Side-chain chemistry of a minibinder against a TfoX/Sxy family protein

The site on this TfoX/Sxy family protein from Rhodobacterales mixes nonpolar side chains with acidic and basic ones, across both helices and loops. A binder to such a surface must bury the nonpolar groups without leaving nearby charges deprived of both water and a partner.

Target sequence: MPKSDPDDLQSLRNIGPAMAQSLRKAGIKTASDLRELGADQAYIALLRSGVSPHFIMYYVLHMALQGRAWNDCKGAEKVQLRASFDQICNDHYDPDRSEFERQMDILGLRAK

Starting binder, 91 residues: SSLEQLAESFIDEAKGMIARFRALRKANKEQGPSSKATVALYKKVFGLFQKQFNKLKREARKEGNFKLLRRLIKAFLKLRKEYELFIASAQ

Computed backbone of the complex, before any changes:
């Protein structure tokens, strides 16, 4: 995918093809969409779309929106992000939706 | 909204499943009934659609999004009809 479009999701640091695809499936189509929504709300959308909890994915979103390398997050900041992640997952992860989407993938019916 | 995105995905997946039930029913008529294992699989899959529909319907009602609610109901009722026709054709 060409990276000349500044509004393409992959124009953001740390956002690769797999992450961009997950974001699009959750309804976040562009870098502008992601910036407007913010990392926490974007991660909530991912969870509600059936993505299973992954702490690294969560803090990568935070780093991407700050223009920071994904491995720059350490110490007290990482501890704080972990606490936020745990709370978000407790409030918003939907394992029934996750199983439904898994079955849709197996059957070749997953919405694009 | 998040609910609208989830509902759109559900509707698209339901349309694909409708086509699948239609193809299975046609195959049952032309090539003989589906195996018991195949029928059991699609009964389970329909159950998953029902569960997601119930959740989305409840959320759409809570938000007062009656246009979305009508779209969800229309899609699910069509899916249920095609499911029932498939089940009958496997008998």
């Amino acid at each position: 995918m060409p990276k000349s479009d500044p509004d393409d999701l992959q124009s953001l640091r740390n956002i690769g093809p797999a992450m961009a695809q997950s974001l699009r499936k959750a309804g976040i189509k562009t870098a502008s969409d992601l910036r407007e929504l913010g990392a926490d709300q974007a991660y909530i959308a991912l969870l509600r779309s059936g993505v299973s909890p992954h702490f690294i994915m969560y803090y990568v979103l935070h780093m991407a929106l700050q223009g920071r390398a994904w491995n720059d997050c350490k110490g007290a900041e990482k501890v704080q992000l972990r606490a936020s992640f745990d709370q978000i997952c407790n409030d918003h992860y939907d394992p029934d939706r996750s199983e439904f989407e898994r079955q849709m993938d197996i059957l070749g019916l997953r919405a694009k | 909204s998040s609910l609208e995105q989830l509902a759109e995905s559900f509707i698209d997946e339901a349309k694909g499943m409708i086509a699948r039930f239609r193809a299975l029913r046609k195959a049952n008529k032309e090539q003989g009934p589906s195996s018991k294992a195949t029928v059991a699989l699609y009964k389970k899959v329909f159950g998953l659609f029902q569960k997601q529909f119930n959740k989305l319907k409840r959320e759409a009602r809570k938000e007062g999004n009656f246009k979305l609610l009508r779209r969800l109901i229309k899609a699910f009722l069509k899916l249920r009809k095609e499911y029932e026709l498939f089940i009958a054709s496997a008998q």

Structures and outcomes alike were computed, so each comparison rested on a prediction rather than an experiment. Each mutant was made from the best design so far. Mutated residues always belonged to the binder, and their contact partners to the target.

The first mutant combined L6Q and K55R. Leu6, in helix 1, lay against target Arg48, Ser49 and Arg97, while Lys55, in helix 2, formed a salt bridge with Asp94. With these mutations, the binder was predicted to bind about as tightly, and the starting design was retained. Gln6 hydrogen-bonded to Arg97, and Arg55 left Asp94 to rest against the like-charged Arg97. A new salt bridge from binder Lys44 to target Glu99 may have offset the losses.

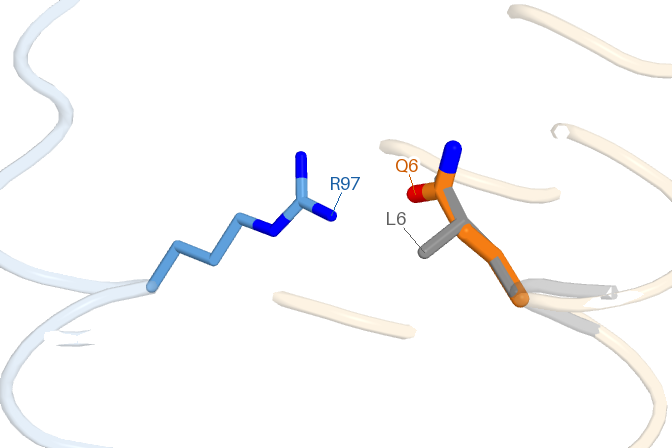
L6Q beside target Arg97, with the old side chain gray, the new one orange and the target residue blue. In every panel, a dashed line is a polar contact in that particular model; the text goes by what most predictions agree on, which may be fewer bonds.

K55R was next paired with E59Q, changing the partner of target Asp94 and a helix 2 glutamate with no stable contact. Against the starting design, predicted binding was far weaker. The mutant could not be placed reliably on the target, so no contacts explained the loss.

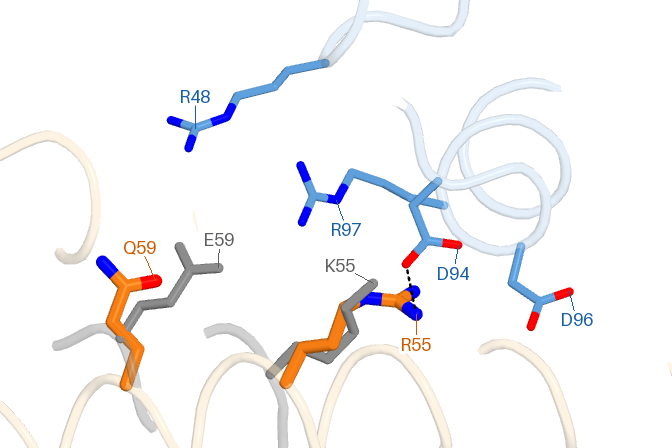
K55R and E59Q with target Arg48, Asp94, Asp96 and Arg97.

L48G and Q52F altered helix 2, where Leu48 touched target Gln103, and Gln52 lay against Phe100 and hydrogen-bonded to Arg97. For this mutant, computed binding strength shrank greatly. No dependable pose emerged. Glycine removes packing and tends to loosen helices, and a phenyl ring cannot replace an amide's hydrogen bond, so either mutation could have contributed.

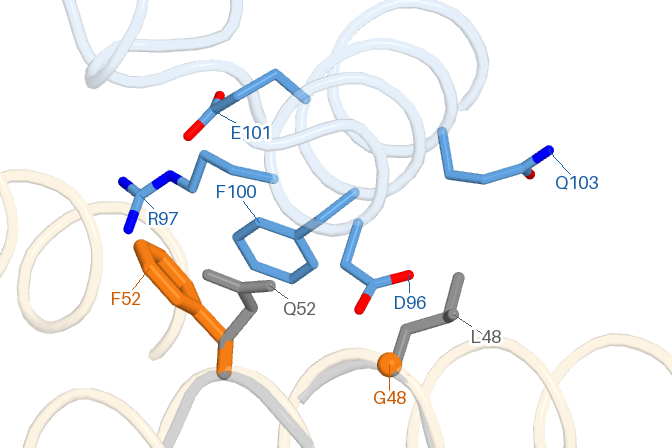
Q52F and L48G with target Arg97, Phe100 and Gln103.

F10W, R20F, Y42I and K51R came together. Phe10 grazed target Arg97 and Phe100, Arg20 hydrogen-bonded to the Leu107 backbone, Tyr42 brushed Leu107, and Lys51 paired with Asp96. This mutant was modelled as a far weaker binder than the starting design. Its placement was uncertain, and no single mutation could be blamed.

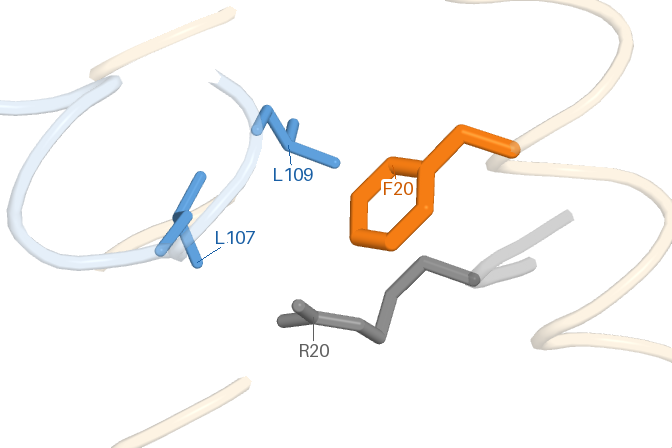
R20F with target Leu107 and Leu109.

S2I and D12S changed helix 1 residues that only skimmed target Arg48 and Ala111, respectively. When binding was computed, the pair helped, and this became the best design so far. Ile2 settled against Ala26 and Arg48, whereas Ser12 remained marginal. Added nonpolar packing was a plausible cause, although removing the aspartate's charge may also have mattered.

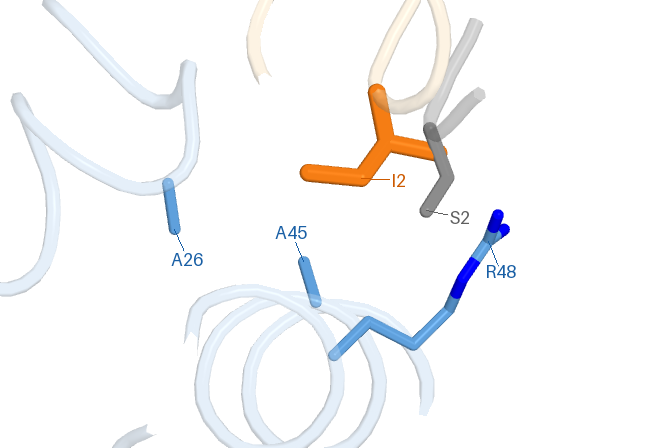
S2I with target Ala26, Ala45 and Arg48.

Q5T and Q52E replaced one glutamine touching target Gly27 and another touching Arg97 and Phe100. Carrying both, the binder was expected to be weaker than the best design so far. Thr5 kept its contact and Glu52 formed a salt bridge with Arg97, but binder Ile2, Leu6 and Lys51 each lost some packing. The new charge pair apparently did not make up for this.

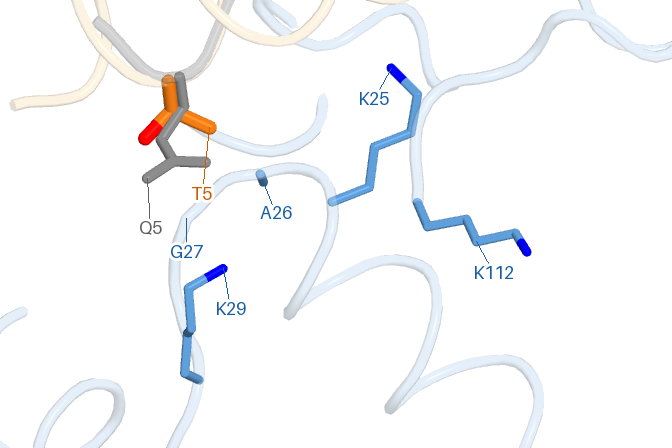
Q5T with target Ala26, Gly27 and Lys29.

Q52E was then combined with L56F, at a helix 2 leucine that scarcely reached target Arg97, the hydrogen-bond partner of Gln52. With these mutations, the binder was predicted to bind less tightly. Phe56 lay against Arg97, and Glu52 again paired with it but also approached the like-charged Asp94. Binder Ile2 and Gln5 lost their packing. Both Glu52 mutants thus hinted that a neutral amide suited this spot better, though neither isolated the change.

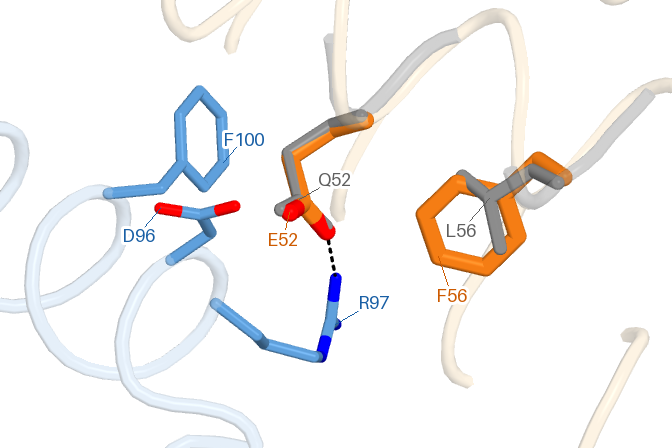
Q52E and L56F with target Asp96, Arg97 and Phe100.

Another mutant joined Q5T, beside target Gly27, with E13F in helix 1. Glu13 lay against Phe100, Met104, Arg110 and Ala111 and hydrogen-bonded to the Ala111 backbone, but sat near the acidic Glu101. Relative to the best design so far, modelled binding was stronger, and both mutations were kept. Phe13 contacted Phe100, Glu101, Met104, Leu109 and Arg110, Thr5 stayed on Gly27, and binder Ser9 gained a hydrogen bond to Arg97. The ring probably relieved charge repulsion while covering a largely nonpolar patch.

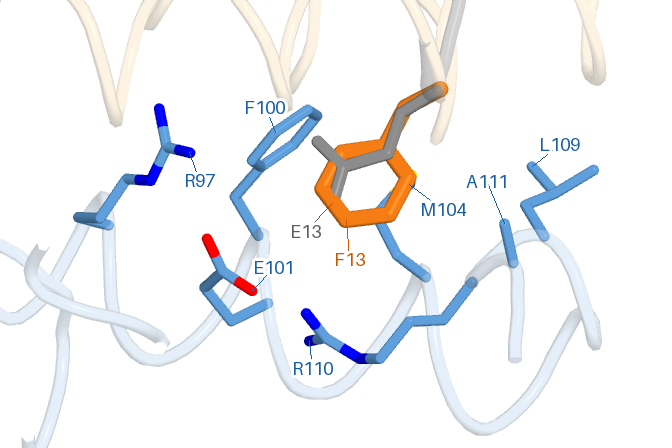
E13F with target Phe100, Glu101, Met104 and Leu109.

S9N, F13Y, M17A and K44Y followed. Ser9 bonded to target Arg97, Phe13 covered the Phe100 patch, Met17 touched Leu109, and Lys44 in helix 2 had no consistent partner. Predicted binding strength grew, and all four were carried forward. Tyr13 preserved the ring's packing and added hydrogen bonds to Lys25 and Glu101. Asn9 bonded to the Lys25 backbone and, like binder Ser12 and Tyr13, rested on Ala111. Tyr44 bonded to Glu99 and lay against Gln103, while Ala17 hardly reached Leu109. The new contacts together seemed to outweigh the lost methionine packing.

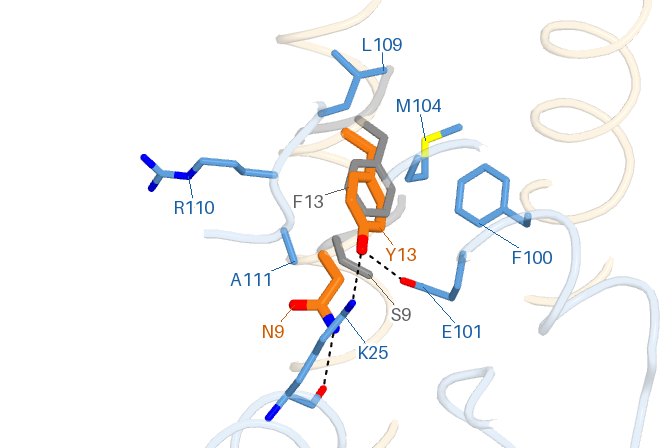
F13Y and S9N with target Lys25, Phe100, Glu101 and Ala111.

I2S and T5E altered the start of helix 1, where Ile2 now lay on target Ala45 and Arg48, and Thr5 on Gly27. This mutant was a far weaker predicted binder than the best design so far. Ser2 hydrogen-bonded to Arg48 and Glu5 paired with Lys29, but binder Leu6 and Glu59 lost their hold on Arg48. Polar contacts here appeared to be poor substitutes for packing.

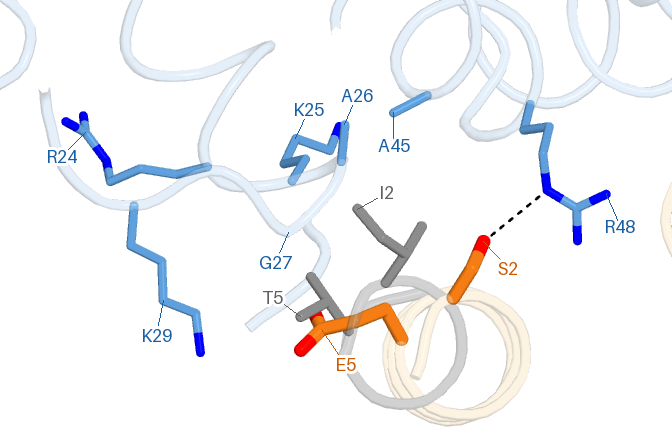
T5E and I2S with target Gly27, Lys29, Ala45 and Arg48.

Q52L and E59F changed helix 2. By this stage Gln52 rested on target Phe100, and Glu59 formed salt bridges with Arg48 and Arg97. When binding was modelled, the pair hurt it greatly. Leu52 touched Asp96, Arg97 and Phe100, but Phe59 found no lasting partner, and binder Ile2, Thr5 and Leu6 lost contacts. Removing the acid that linked two arginines was a likely contributor.

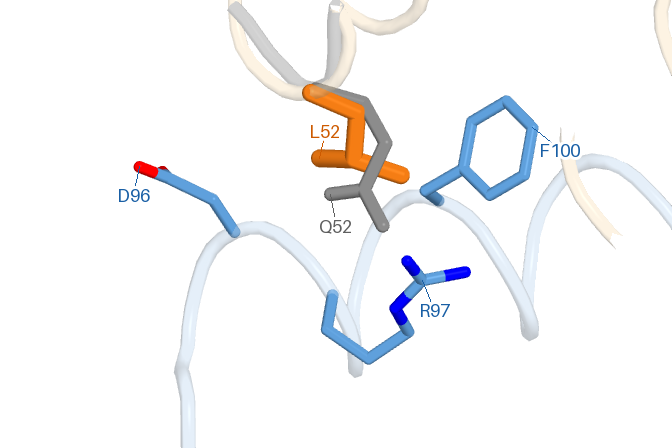
Q52L with target Asp96, Arg97 and Phe100.

L3F, T5E, N9S and S34V were made together. Leu3 grazed target Arg48, Thr5 touched Gly27, Asn9 engaged Lys25 and Ala111, and the loop residue Ser34 had no stable contact. Carrying these, the binder was expected to be far weaker. Glu5 paired with Arg48, but the other new residues found no steady partners, and binder Leu6 and Ser12 lost packing. Again, a salt bridge from Glu5 seemed unable to compensate for a less well seated helix 1.

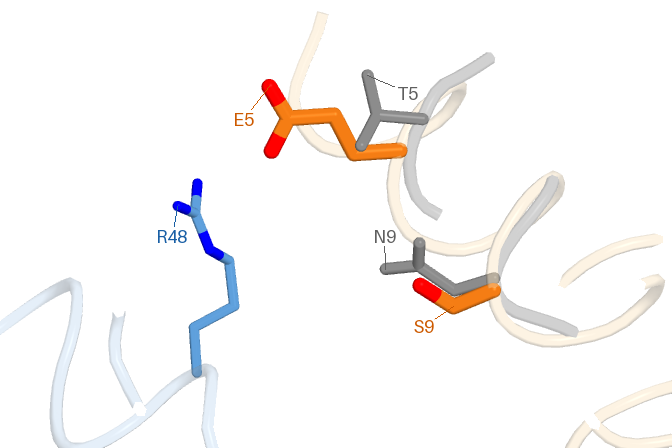
T5E and N9S with target Arg48.

I2R and Y13K replaced the isoleucine on target Ala45 and Arg48 and the tyrosine on the Phe100 patch. With them, the binder was predicted to bind far less tightly. Arg2 lay near the like-charged Arg48 and Arg97, and binder Thr5 and Leu6 lost packing. Lys13 paired with Glu101 and touched Phe100 and Met104, but no longer covered Leu109, Arg110 or Ala111. Repulsion and the missing ring probably outweighed new contacts from binder Asn9, Ser12 and Lys15.

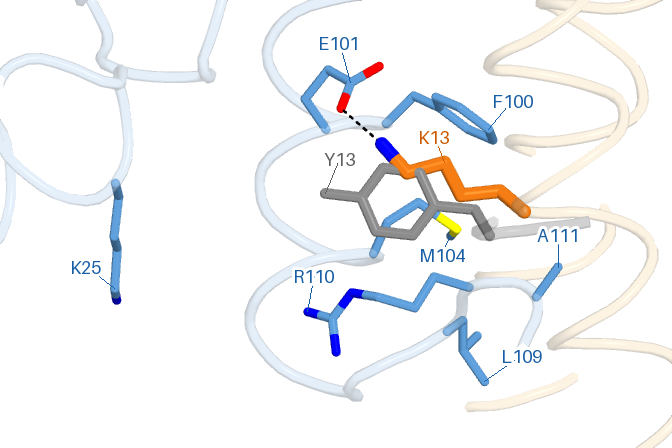
Y13K with target Phe100, Glu101, Met104 and Leu109.

L48T, K51G, K55G and E59Q ran along helix 2. Leu48 touched target Glu99, Phe100 and Gln103, Lys51 paired with Asp96, Lys55 with Asp94 and Asp96, and Glu59 with Arg48 and Arg97. Compared with the best design so far, computed binding was far weaker. No reliable complex was obtained. Lost charge pairing, reduced packing and a helix destabilized by glycines were all possible causes.

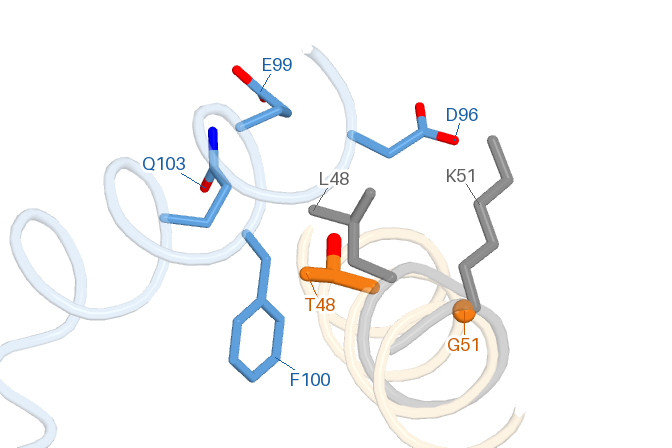
L48T and K51G with target Asp96, Glu99, Phe100 and Gln103.

E8N and Y13A changed a helix 1 glutamate without a steady partner and the tyrosine bonded to target Lys25 and Glu101. For this mutant, predicted binding strength fell steeply. Asn8 also lacked a partner, Ala13 reached only Met104, and binder Asn9 lost its contacts. Losing the ring was the likelier cause, since a methyl group cannot span the patch.

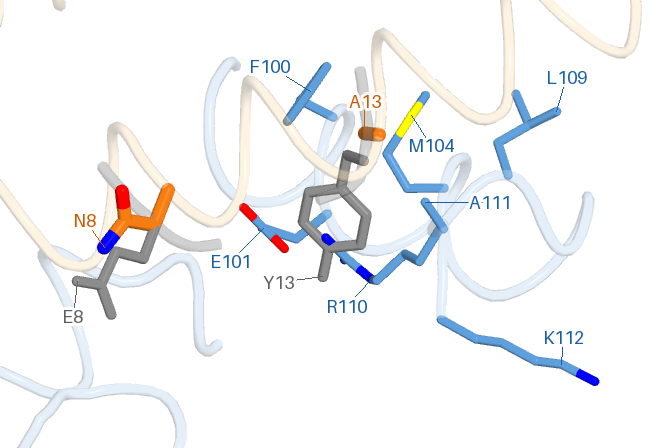
Y13A and E8N with target Phe100, Glu101, Met104 and Ala111.

L6Y and Y13F enlarged the leucine on target Arg48 and Ser49 and removed the hydroxyl facing Lys25 and Glu101. This mutant was modelled as a far weaker binder than the best design so far. Tyr6 lay on Arg97 instead, Phe13 kept most ring packing without the hydrogen bonds, and binder Ile2, Thr5 and Asn9 lost contacts. Either the missing hydroxyl or the added bulk could have been responsible.

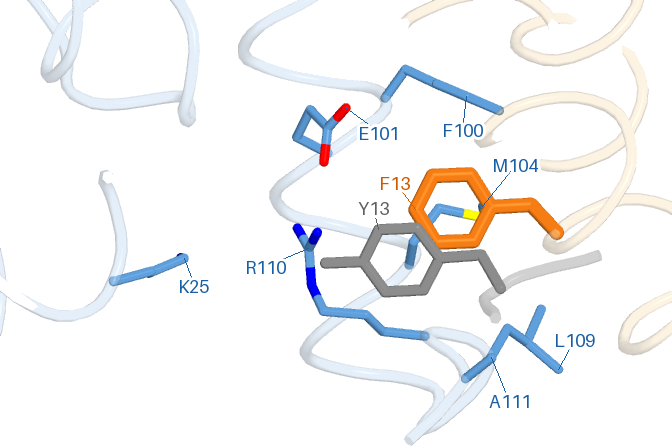
Y13F with target Lys25, Phe100, Glu101 and Met104.

N9D and R20L replaced helix 1 side chains that hydrogen-bonded to the target backbone at Lys25 and Leu107, respectively. When binding was computed, the pair hurt it severely. Asp9 sat near the like-charged Glu101, Leu20 only brushed Leu107, and binder Ile2, Leu6 and Ser12 lost packing. Neither new side chain could donate a hydrogen bond, which may have compounded the repulsion.

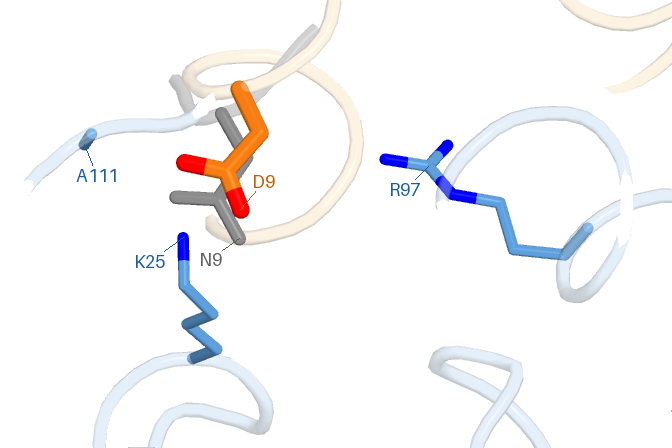
N9D with target Lys25, Arg97 and Ala111.

The best design overall was the ninth mutant, which carried S2I, Q5T, S9N, D12S, E13Y, M17A and K44Y relative to the start. It was predicted to bind far more strongly than the starting design, with a confidently modelled interface.

Final sequence: SILETLAENFISYAKGAIARFRALRKANKEQGPSSKATVALYKYVFGLFQKQFNKLKREARKEGNFKLLRRLIKAFLKLRKEYELFIASAQ

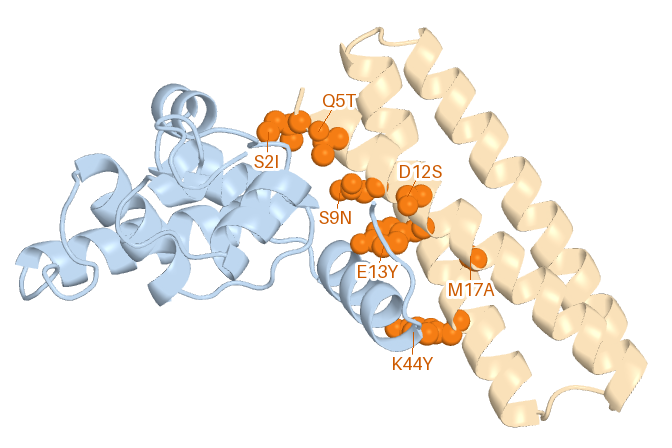
The final complex, with the target pale blue, the binder pale orange and side chains that differ from the start as orange spheres.

Taken together, the predictions favored an aromatic ring at binder position 13, preferably tyrosine, covering target Phe100, Met104 and Leu109 while bonding to Lys25 and Glu101. Elsewhere in helix 1 they favored aliphatic Ile2 and Leu6 against target Arg48, a neutral residue at position 5, a small polar Ser12, and the donors Asn9 and Arg20 directed at the target backbone. In helix 2, binder Tyr42, Val45, Leu48 and Phe49 supplied packing along the target helix from Glu99 to Leu107, joined by Tyr44 at Glu99 and neutral Gln52 at Phe100. Complementary charges completed the face, with binder Lys51 and Lys55 opposite the target's Asp94 and Asp96, and binder Glu59 opposite Arg48 and Arg97.

The predictions disfavored charged or very small residues at binder position 13, serine or arginine at 2, acids at 5, 9 and 52, glycines in helix 2, and exchanging established packing for an isolated salt bridge. Because every mutant carried several mutations, these preferences remained inferences from combinations.